A phenylalanine on one strand of the target, a putative glycosyltransferase from Thermoanaerobacterium, lay against both the first and third helices of a 65-residue minibinder.

Target sequence: MENIKPGQKIEISIGKSNNKYTSKIDDISADGTLLIEAPMHNGHFVPVRIGAKLNITFFNKNGIYTFDGIVINRFLGNISFIQLKRITDIGKLQRRQFFRLEKIMEFKYKISDDSEIMEKGVIKDISGGGFRAKVKKKLEVGTEIICFLNLDDEFEEIAQKCKVIRCNFFEDGYEIAVQYADIEDRLREKIISFIFKEQRKLKRRQINL

Starting binder: QEQSTELETMLRVVARIIREEGDISDEEYREYMELMGMDPDDERLFSFFRSMVRFFMEELEAEAQ

Computed backbone of the complex, before any changes:
């Protein structure tokens, strides 16, 4: 199933207990049976008996999901595992959402690495996945552009390849939406960190007024 | 496995904030949930969010040796 993969981080709840544990899915058998790292607490394996009902929560690119399973086996070793049979459908707790910061920011772009023409535009909102902006010239959907962003710190200018996913005539120009293409984890972290910092500033001003 | 999801990246950012600025309250966790578009009053999502942030904090500690 696309919803579960080896290596996924999970939260485990045992029965009706308030105790929560973290673990990873190690393997998924052809019949859908899961092999899960045995949860630990304070250096000791959490006692999970065969026949125990577990609630599993995990996330992927599409959202946050949950299901129940029953422990059918245990394997002790240097790394201990439990074998879990799923007994419910996988339910969705949270749909994927792109939270966005509404912030007016100037940016620059060019249509290719070989272009010497640097165009200007104005970002209207920005997220960890892309941004919405106003530009003067039409950009065809599917066009890749190199965008140059100045975040609010003493950062050097960020250069990021983006793909135009929407372009509509609006007033005296065009409104575009772009997605980051092949963005490196460290750069996405910088953008998201900027978004959190700015949103926290706005919230603190509202509370202090 | 080389590209993080947006949610994974957000969780890593929160974990890094806690490491640098200290542990945060339950109310602060709920505020970060709101920033991520989650219902801050959903107790199942709250529990999961806390668990995942803690998971990534442990990863940060392991990488630091």

That residue was Phe59, and the site extended over loops to a target helix bearing Phe196. Every structure and binding effect described here was computed, not measured. Each mutant was made by swapping binder residues in the running best, initially the starting design.

## Mutant 1

Methionine went in place of Thr5, histidine in place of Leu7 and glutamate in place of Met38. On the target, Thr5 had touched Lys61, Leu7 Phe59 and Ile64, and Met38 Ile64. With these swaps, predicted affinity fell sharply. No reliable pose emerged; polar groups may have suited this hydrophobic patch poorly.

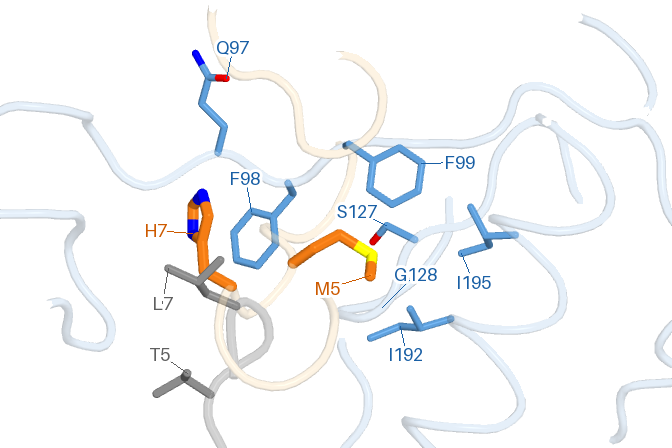
Methionine in place of Thr5 and histidine in place of Leu7, overlaid on the earlier pose, with old side chains gray, new ones orange and target residues, including Phe98 and Phe99, blue. Each close-up shows one of several predicted models, with close polar atoms joined by dashes; the text follows the consensus of the predictions, so the two can differ.

## Mutant 2

This mutant had isoleucine in place of Thr9, aspartate in place of Glu31 and glutamate in place of Arg44. Thr9 had touched target Arg188, Glu189 and Ile192, Glu31 had paired with Lys203, and Arg44 had met Leu93. It was predicted to bind about as well as the running best and was not kept. Those contacts all survived, which probably explained the tolerance.

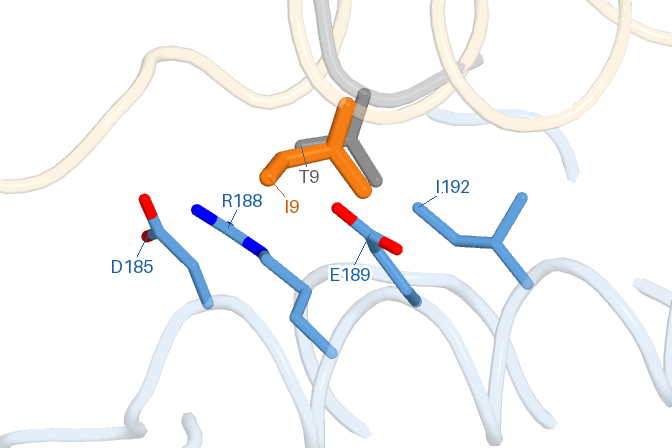
Isoleucine in place of Thr9, beside target Asp185, Arg188, Glu189 and Ile192.

## Mutant 3

Threonine went in place of Arg44, arginine in place of Ser47 and leucine in place of Phe55. Arg44 had touched target Leu93, Ser47 had hydrogen-bonded to Glu11, and Phe55 had covered Lys9 and Thr22 through Lys24. Once these were applied, binding was expected to weaken. Leu55 reached only Lys9, and Arg47 lost the hydrogen bond and sat near target Lys20, suggesting both poorer packing and charge repulsion.

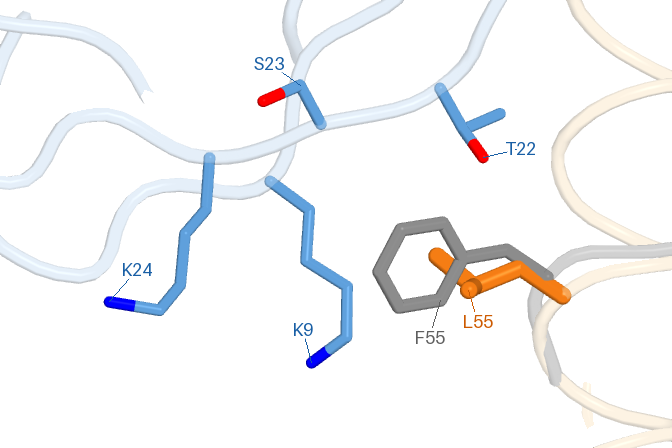
Leucine in place of Phe55, beside target Lys9, Thr22, Ser23 and Lys24.

## Mutant 4

The swaps were aspartate in place of Glu2, arginine in place of Leu11 and aspartate in place of Glu59. The originals had respectively grazed target Asp185, touched Phe59 and paired with Lys9. With them replaced, computed affinity dropped. The pose was uncertain, though a charge beside the target's Phe59 ring was a plausible cost.

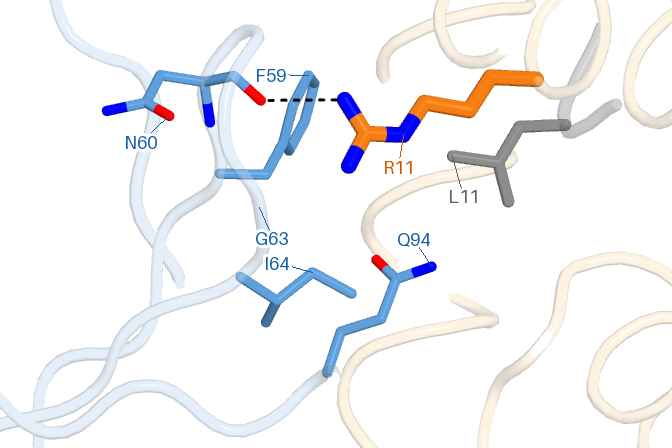
Arginine in place of Leu11, near target Phe59 and Ile64.

## Mutant 5

Phenylalanine went in place of both Gln3 and Met36, and alanine in place of Thr9. Gln3 had hydrogen-bonded to the target's Ile183 backbone, Thr9 had rested on its helix, and Met36 had made only glancing contacts. The mutant was a better predicted binder and became the running best. Phe3 lay along target Lys61 through Ile64, with a backbone hydrogen bond to Lys61; Phe36 engaged Arg96, and Ala9 kept Arg188. The added loop coverage probably helped, though no swap was tested alone.

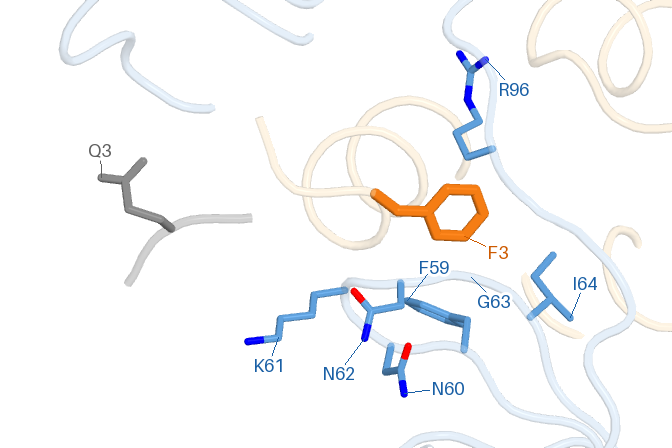
Phenylalanine in place of Gln3, near target Lys61 through Ile64, with the old binder overlaid on the new pose.

## Mutant 6

Aspartate went in place of Glu2, which had touched target Lys61, and methionine in place of Phe55, which had covered Lys9 and Thr22 through Lys24. When both were applied, modelled binding strengthened, and both were kept. Asp2 retained Lys61, while Met55 reached Lys9, Thr22 and Lys24, more than leucine had. The contacts did not explain the gain over the running best.

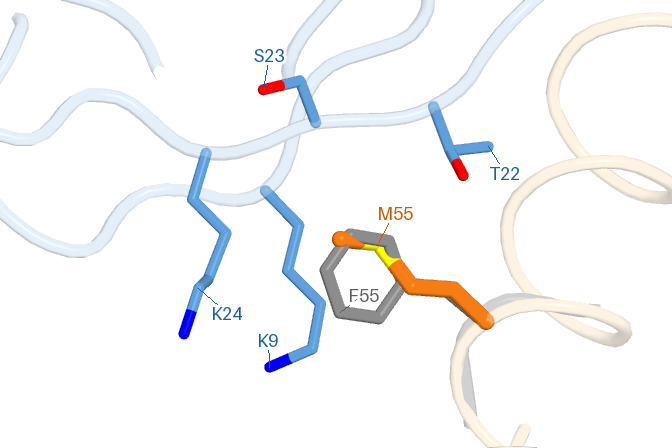
Methionine in place of Phe55, beside target Lys9, Thr22, Ser23 and Lys24.

## Mutant 7

This mutant had methionine in place of Leu7, glutamate in place of Leu35 and valine in place of Phe48. Leu7 had touched target Phe59; Leu35, Phe196 and Gln199; and Phe48, Glu11, Thr57 through Phe59 and Ile64. With these swaps, predicted affinity plunged. No dependable pose remained, perhaps because hydrophobic packing suffered on both the target's strands and its helix.

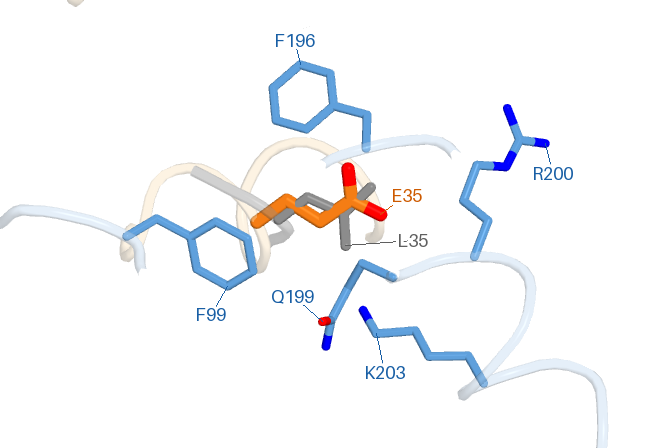
Glutamate in place of Leu35, near target Phe99, Phe196 and Gln199.

## Mutant 8

Valine went in place of Leu7, a neighbor of target Phe59, and lysine in place of Leu45, which had touched Ile64, Leu93 and Gln94. The mutant was a worse predicted binder than the running best. Val7 kept Phe59, and Lys45 hydrogen-bonded to Leu93 and Gln94 but left Ile64. The new bonds apparently did not repay the lost packing, and binder Phe3 also shed contacts.

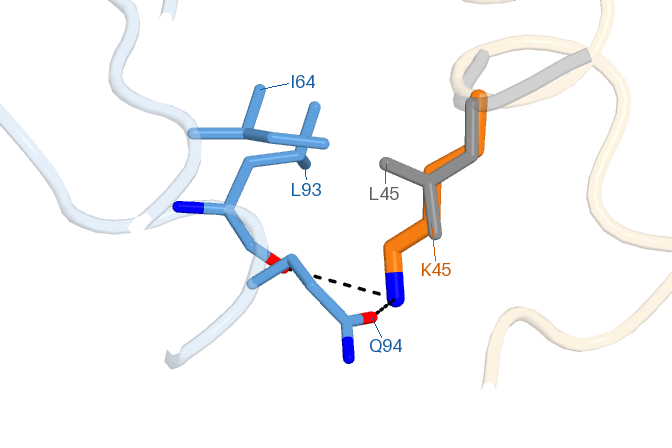
Lysine in place of Leu45, beside target Ile64, Leu93 and Gln94.

## Mutant 9

Asparagine went in place of Ala9, and tyrosine in place of both Glu31 and Glu34. Ala9 had touched target Arg188, Glu34 had grazed Lys203, and Glu31 by then had no steady partner. Once these were applied, binding was expected to weaken. Tyr31 gained target Gln199 and Lys203, and Tyr34 gained Phe99. However, Asn9 only brushed Arg188 and binder Glu6 lost its bond to target Gly129, possibly outweighing those gains.

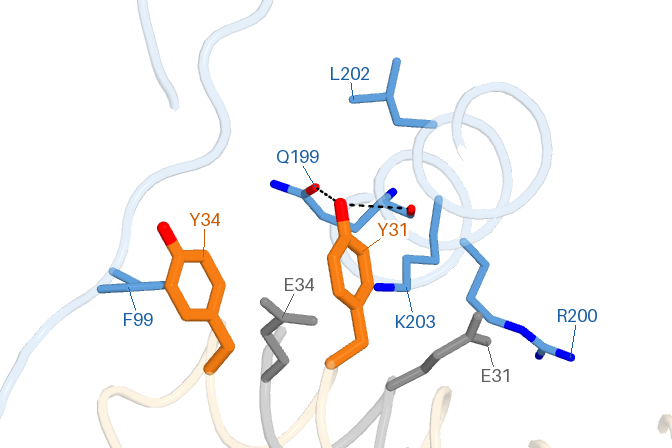
Tyrosine in place of Glu31 and Glu34, near target Phe99, Gln199 and Lys203.

## Mutant 10

The swaps were lysine in place of Glu6 and valine in place of Glu8. Glu6 had touched target Phe98 and hydrogen-bonded to the Gly129 backbone; Glu8 had touched Phe59. With this pair, computed affinity fell steeply. Both ring contacts remained, but Lys6 lacked the hydrogen bond and binder Phe3 lost some packing. Lysine cannot accept a bond as glutamate can, which may have contributed.

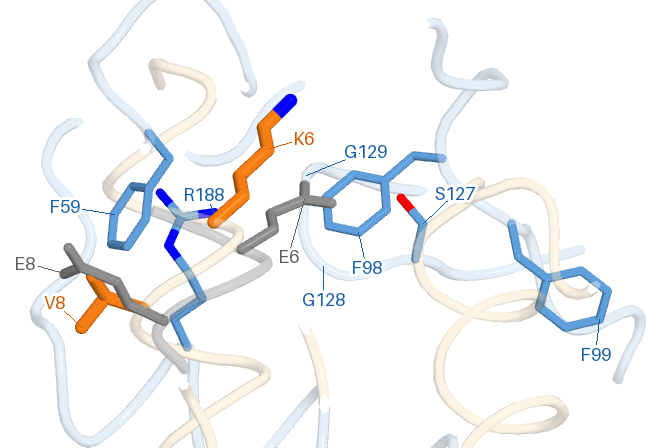
Lysine in place of Glu6 and valine in place of Glu8, near target Phe59, Phe98 and Gly129.

## Mutant 11

Leucine went in place of Glu6, lysine in place of Arg12 and tyrosine in place of Phe56. Glu6 had engaged target Phe98 and Gly129, Arg12 had touched Glu189, and Phe56 had touched Lys9. The mutant was modelled as a poorer binder than the running best. Lys12 and Tyr56 kept their partners, while Leu6 met Phe98, Gly128 and Arg188 without a hydrogen bond, again suggesting that this bond mattered.

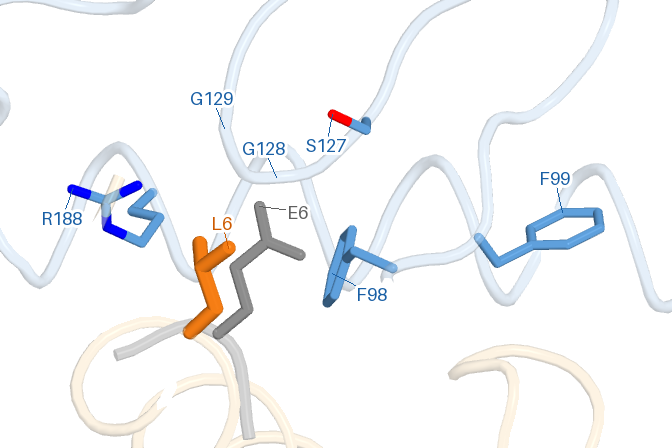
Leucine in place of Glu6, near target Phe98, Gly128, Gly129 and Arg188.

## Mutant 12

This mutant had lysine in place of Glu31, isoleucine in place of Met38 and threonine in place of Phe56. Glu31 had lacked a steady partner, Met38 had touched target Ile64, and Phe56 had touched Lys9. When these were applied, predicted binding persisted about unchanged, and the running best stood. The new residues only skimmed target Lys203, Ile64 and Lys9, so these positions seemed peripheral.

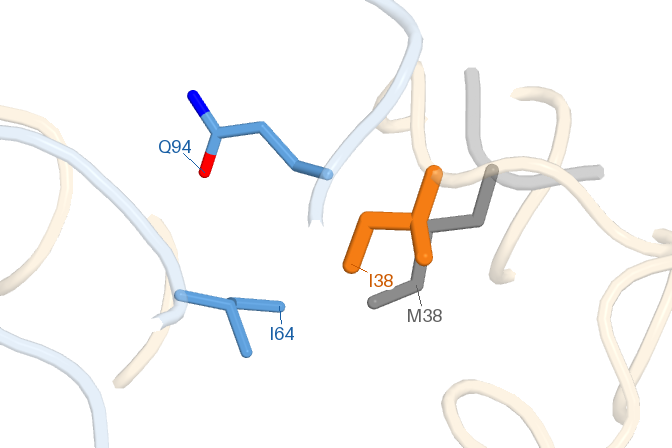
Isoleucine in place of Met38, near target Ile64 and Gln94.

## Mutant 13

Serine went in place of Gln1, isoleucine in place of Met38 and glutamine in place of Arg44. Gln1 had hydrogen-bonded to the target's Tyr180 backbone, Met38 had touched Ile64, and Arg44 had engaged Thr66 and Leu93. With these swaps, predicted affinity rose, and all were carried forward. Gln44 kept Leu93 and hydrogen-bonded to target Asn55, Thr57 and Thr66. Its amide, both donor and acceptor, plausibly suited this polar patch, though the lightly touching Ser1 and Ile38 may have contributed.

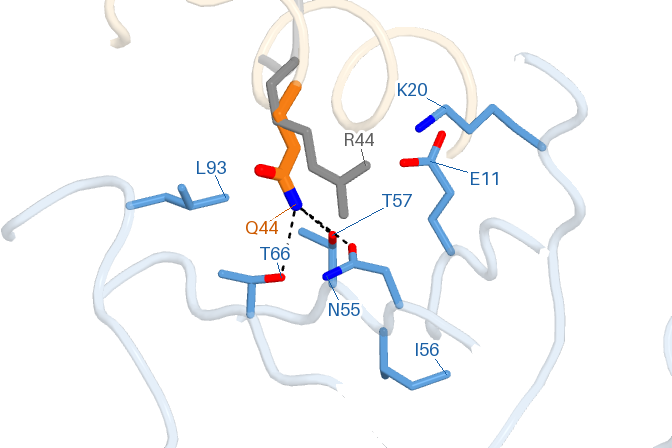
Glutamine in place of Arg44, beside target Asn55, Thr57, Thr66 and Leu93.

## Mutant 14

Asparagine went in place of Phe36, by then only grazing target Gln97 and Phe99, and threonine in place of Phe48, which had spanned Glu11, Thr57 through Phe59 and Ile64. The mutant was a far worse predicted binder than the running best. It could not be placed reliably; as with valine, a small residue probably could not replace the Phe48 ring.

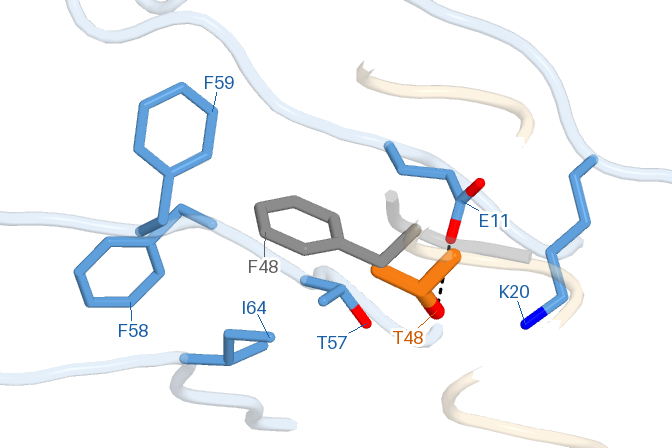
Threonine in place of Phe48, near target Glu11, Thr57, Phe59 and Ile64.

## Mutant 15

The swaps were asparagine in place of Tyr32, alanine in place of Leu45 and arginine in place of Phe48. Tyr32 had touched target Phe196, Leu45 had met Ile64 and Leu93, and Phe48 had covered the Phe59 patch. Once these were applied, binding was expected to weaken greatly. The pose shifted: Arg48 paired with target Asp68, Ala45 lost Ile64 and Asn32 left Phe196. A salt bridge seemed a poor exchange for that hydrophobic packing.

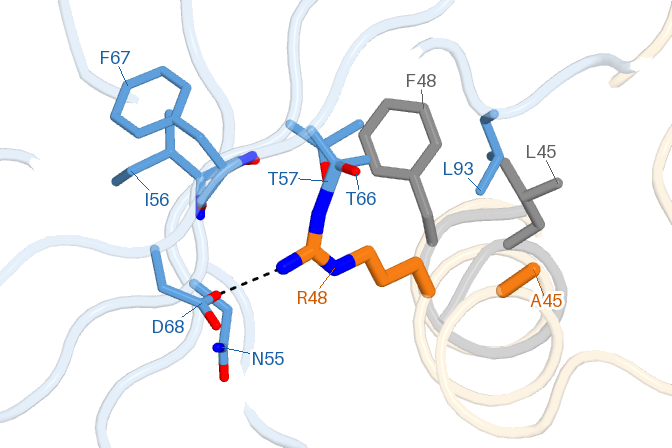
Arginine in place of Phe48 and alanine in place of Leu45, near target Thr66, Asp68 and Leu93.

## Mutant 16

Serine went in place of Asp2, which had touched target Lys61, and proline in place of Leu45, which had touched Ile64 and Leu93. With this pair, computed affinity fell sharply. Ser2 kept Lys61, but Pro45 scarcely reached Leu93 and may also have distorted the binder's third helix.

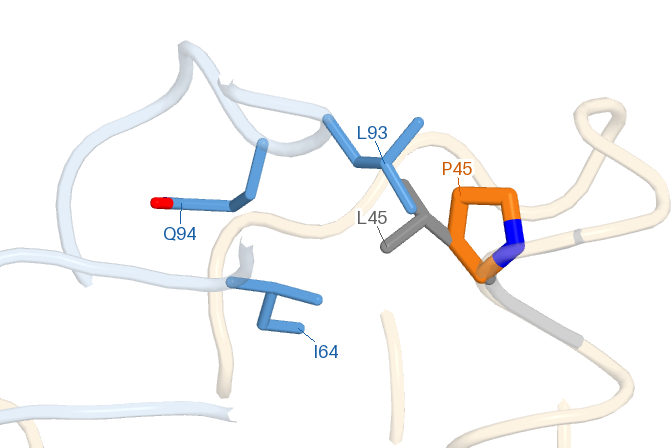
Proline in place of Leu45, near target Ile64, Leu93 and Gln94.

## The final design

Mutant 13 was the overall best, predicted to bind far better than the start. It carried Ser1, Asp2, Phe3, Ala9, Phe36, Ile38, Gln44 and Met55.

Final binder: SDFSTELEAMLRVVARIIREEGDISDEEYREYMELFGIDPDDEQLFSFFRSMVRMFMEELEAEAQ

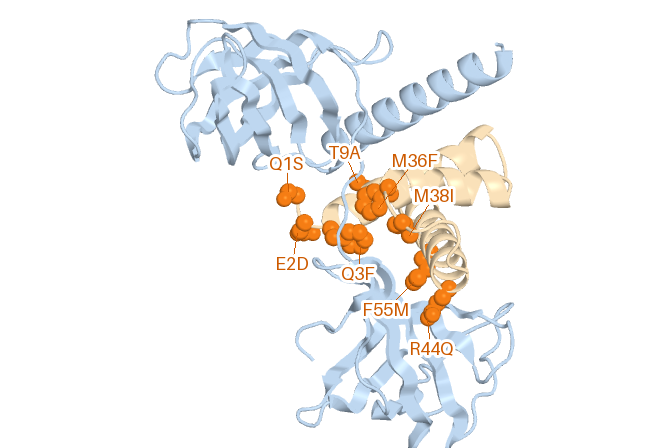
The final complex, with the target pale blue, the binder pale orange and side chains changed from the start as orange spheres.

The predictions favored a hydrophobic binder center: aromatic Phe48 with Leu7 and Leu45 against target Phe59, Ile64 and Leu93, and Met10, Val13, Tyr32 and Leu35 against target Phe196. Around it, they favored binder Phe3 along the target's Lys61 loop, Glu6 bonding to the Gly129 backbone, Gln44 at the polar patch around Thr57, and flexible Met55 across Lys9, Thr22 and Lys24.

Binder positions 31, 38 and 56 appeared tolerant. Because swaps came in groups, each single-position lesson remained an inference, but the predictions disfavored shrinking Phe48, putting charge into hydrophobic contacts, replacing Leu45 with alanine or proline, losing the Glu6 hydrogen bond, and placing a positive side chain beside target Lys20.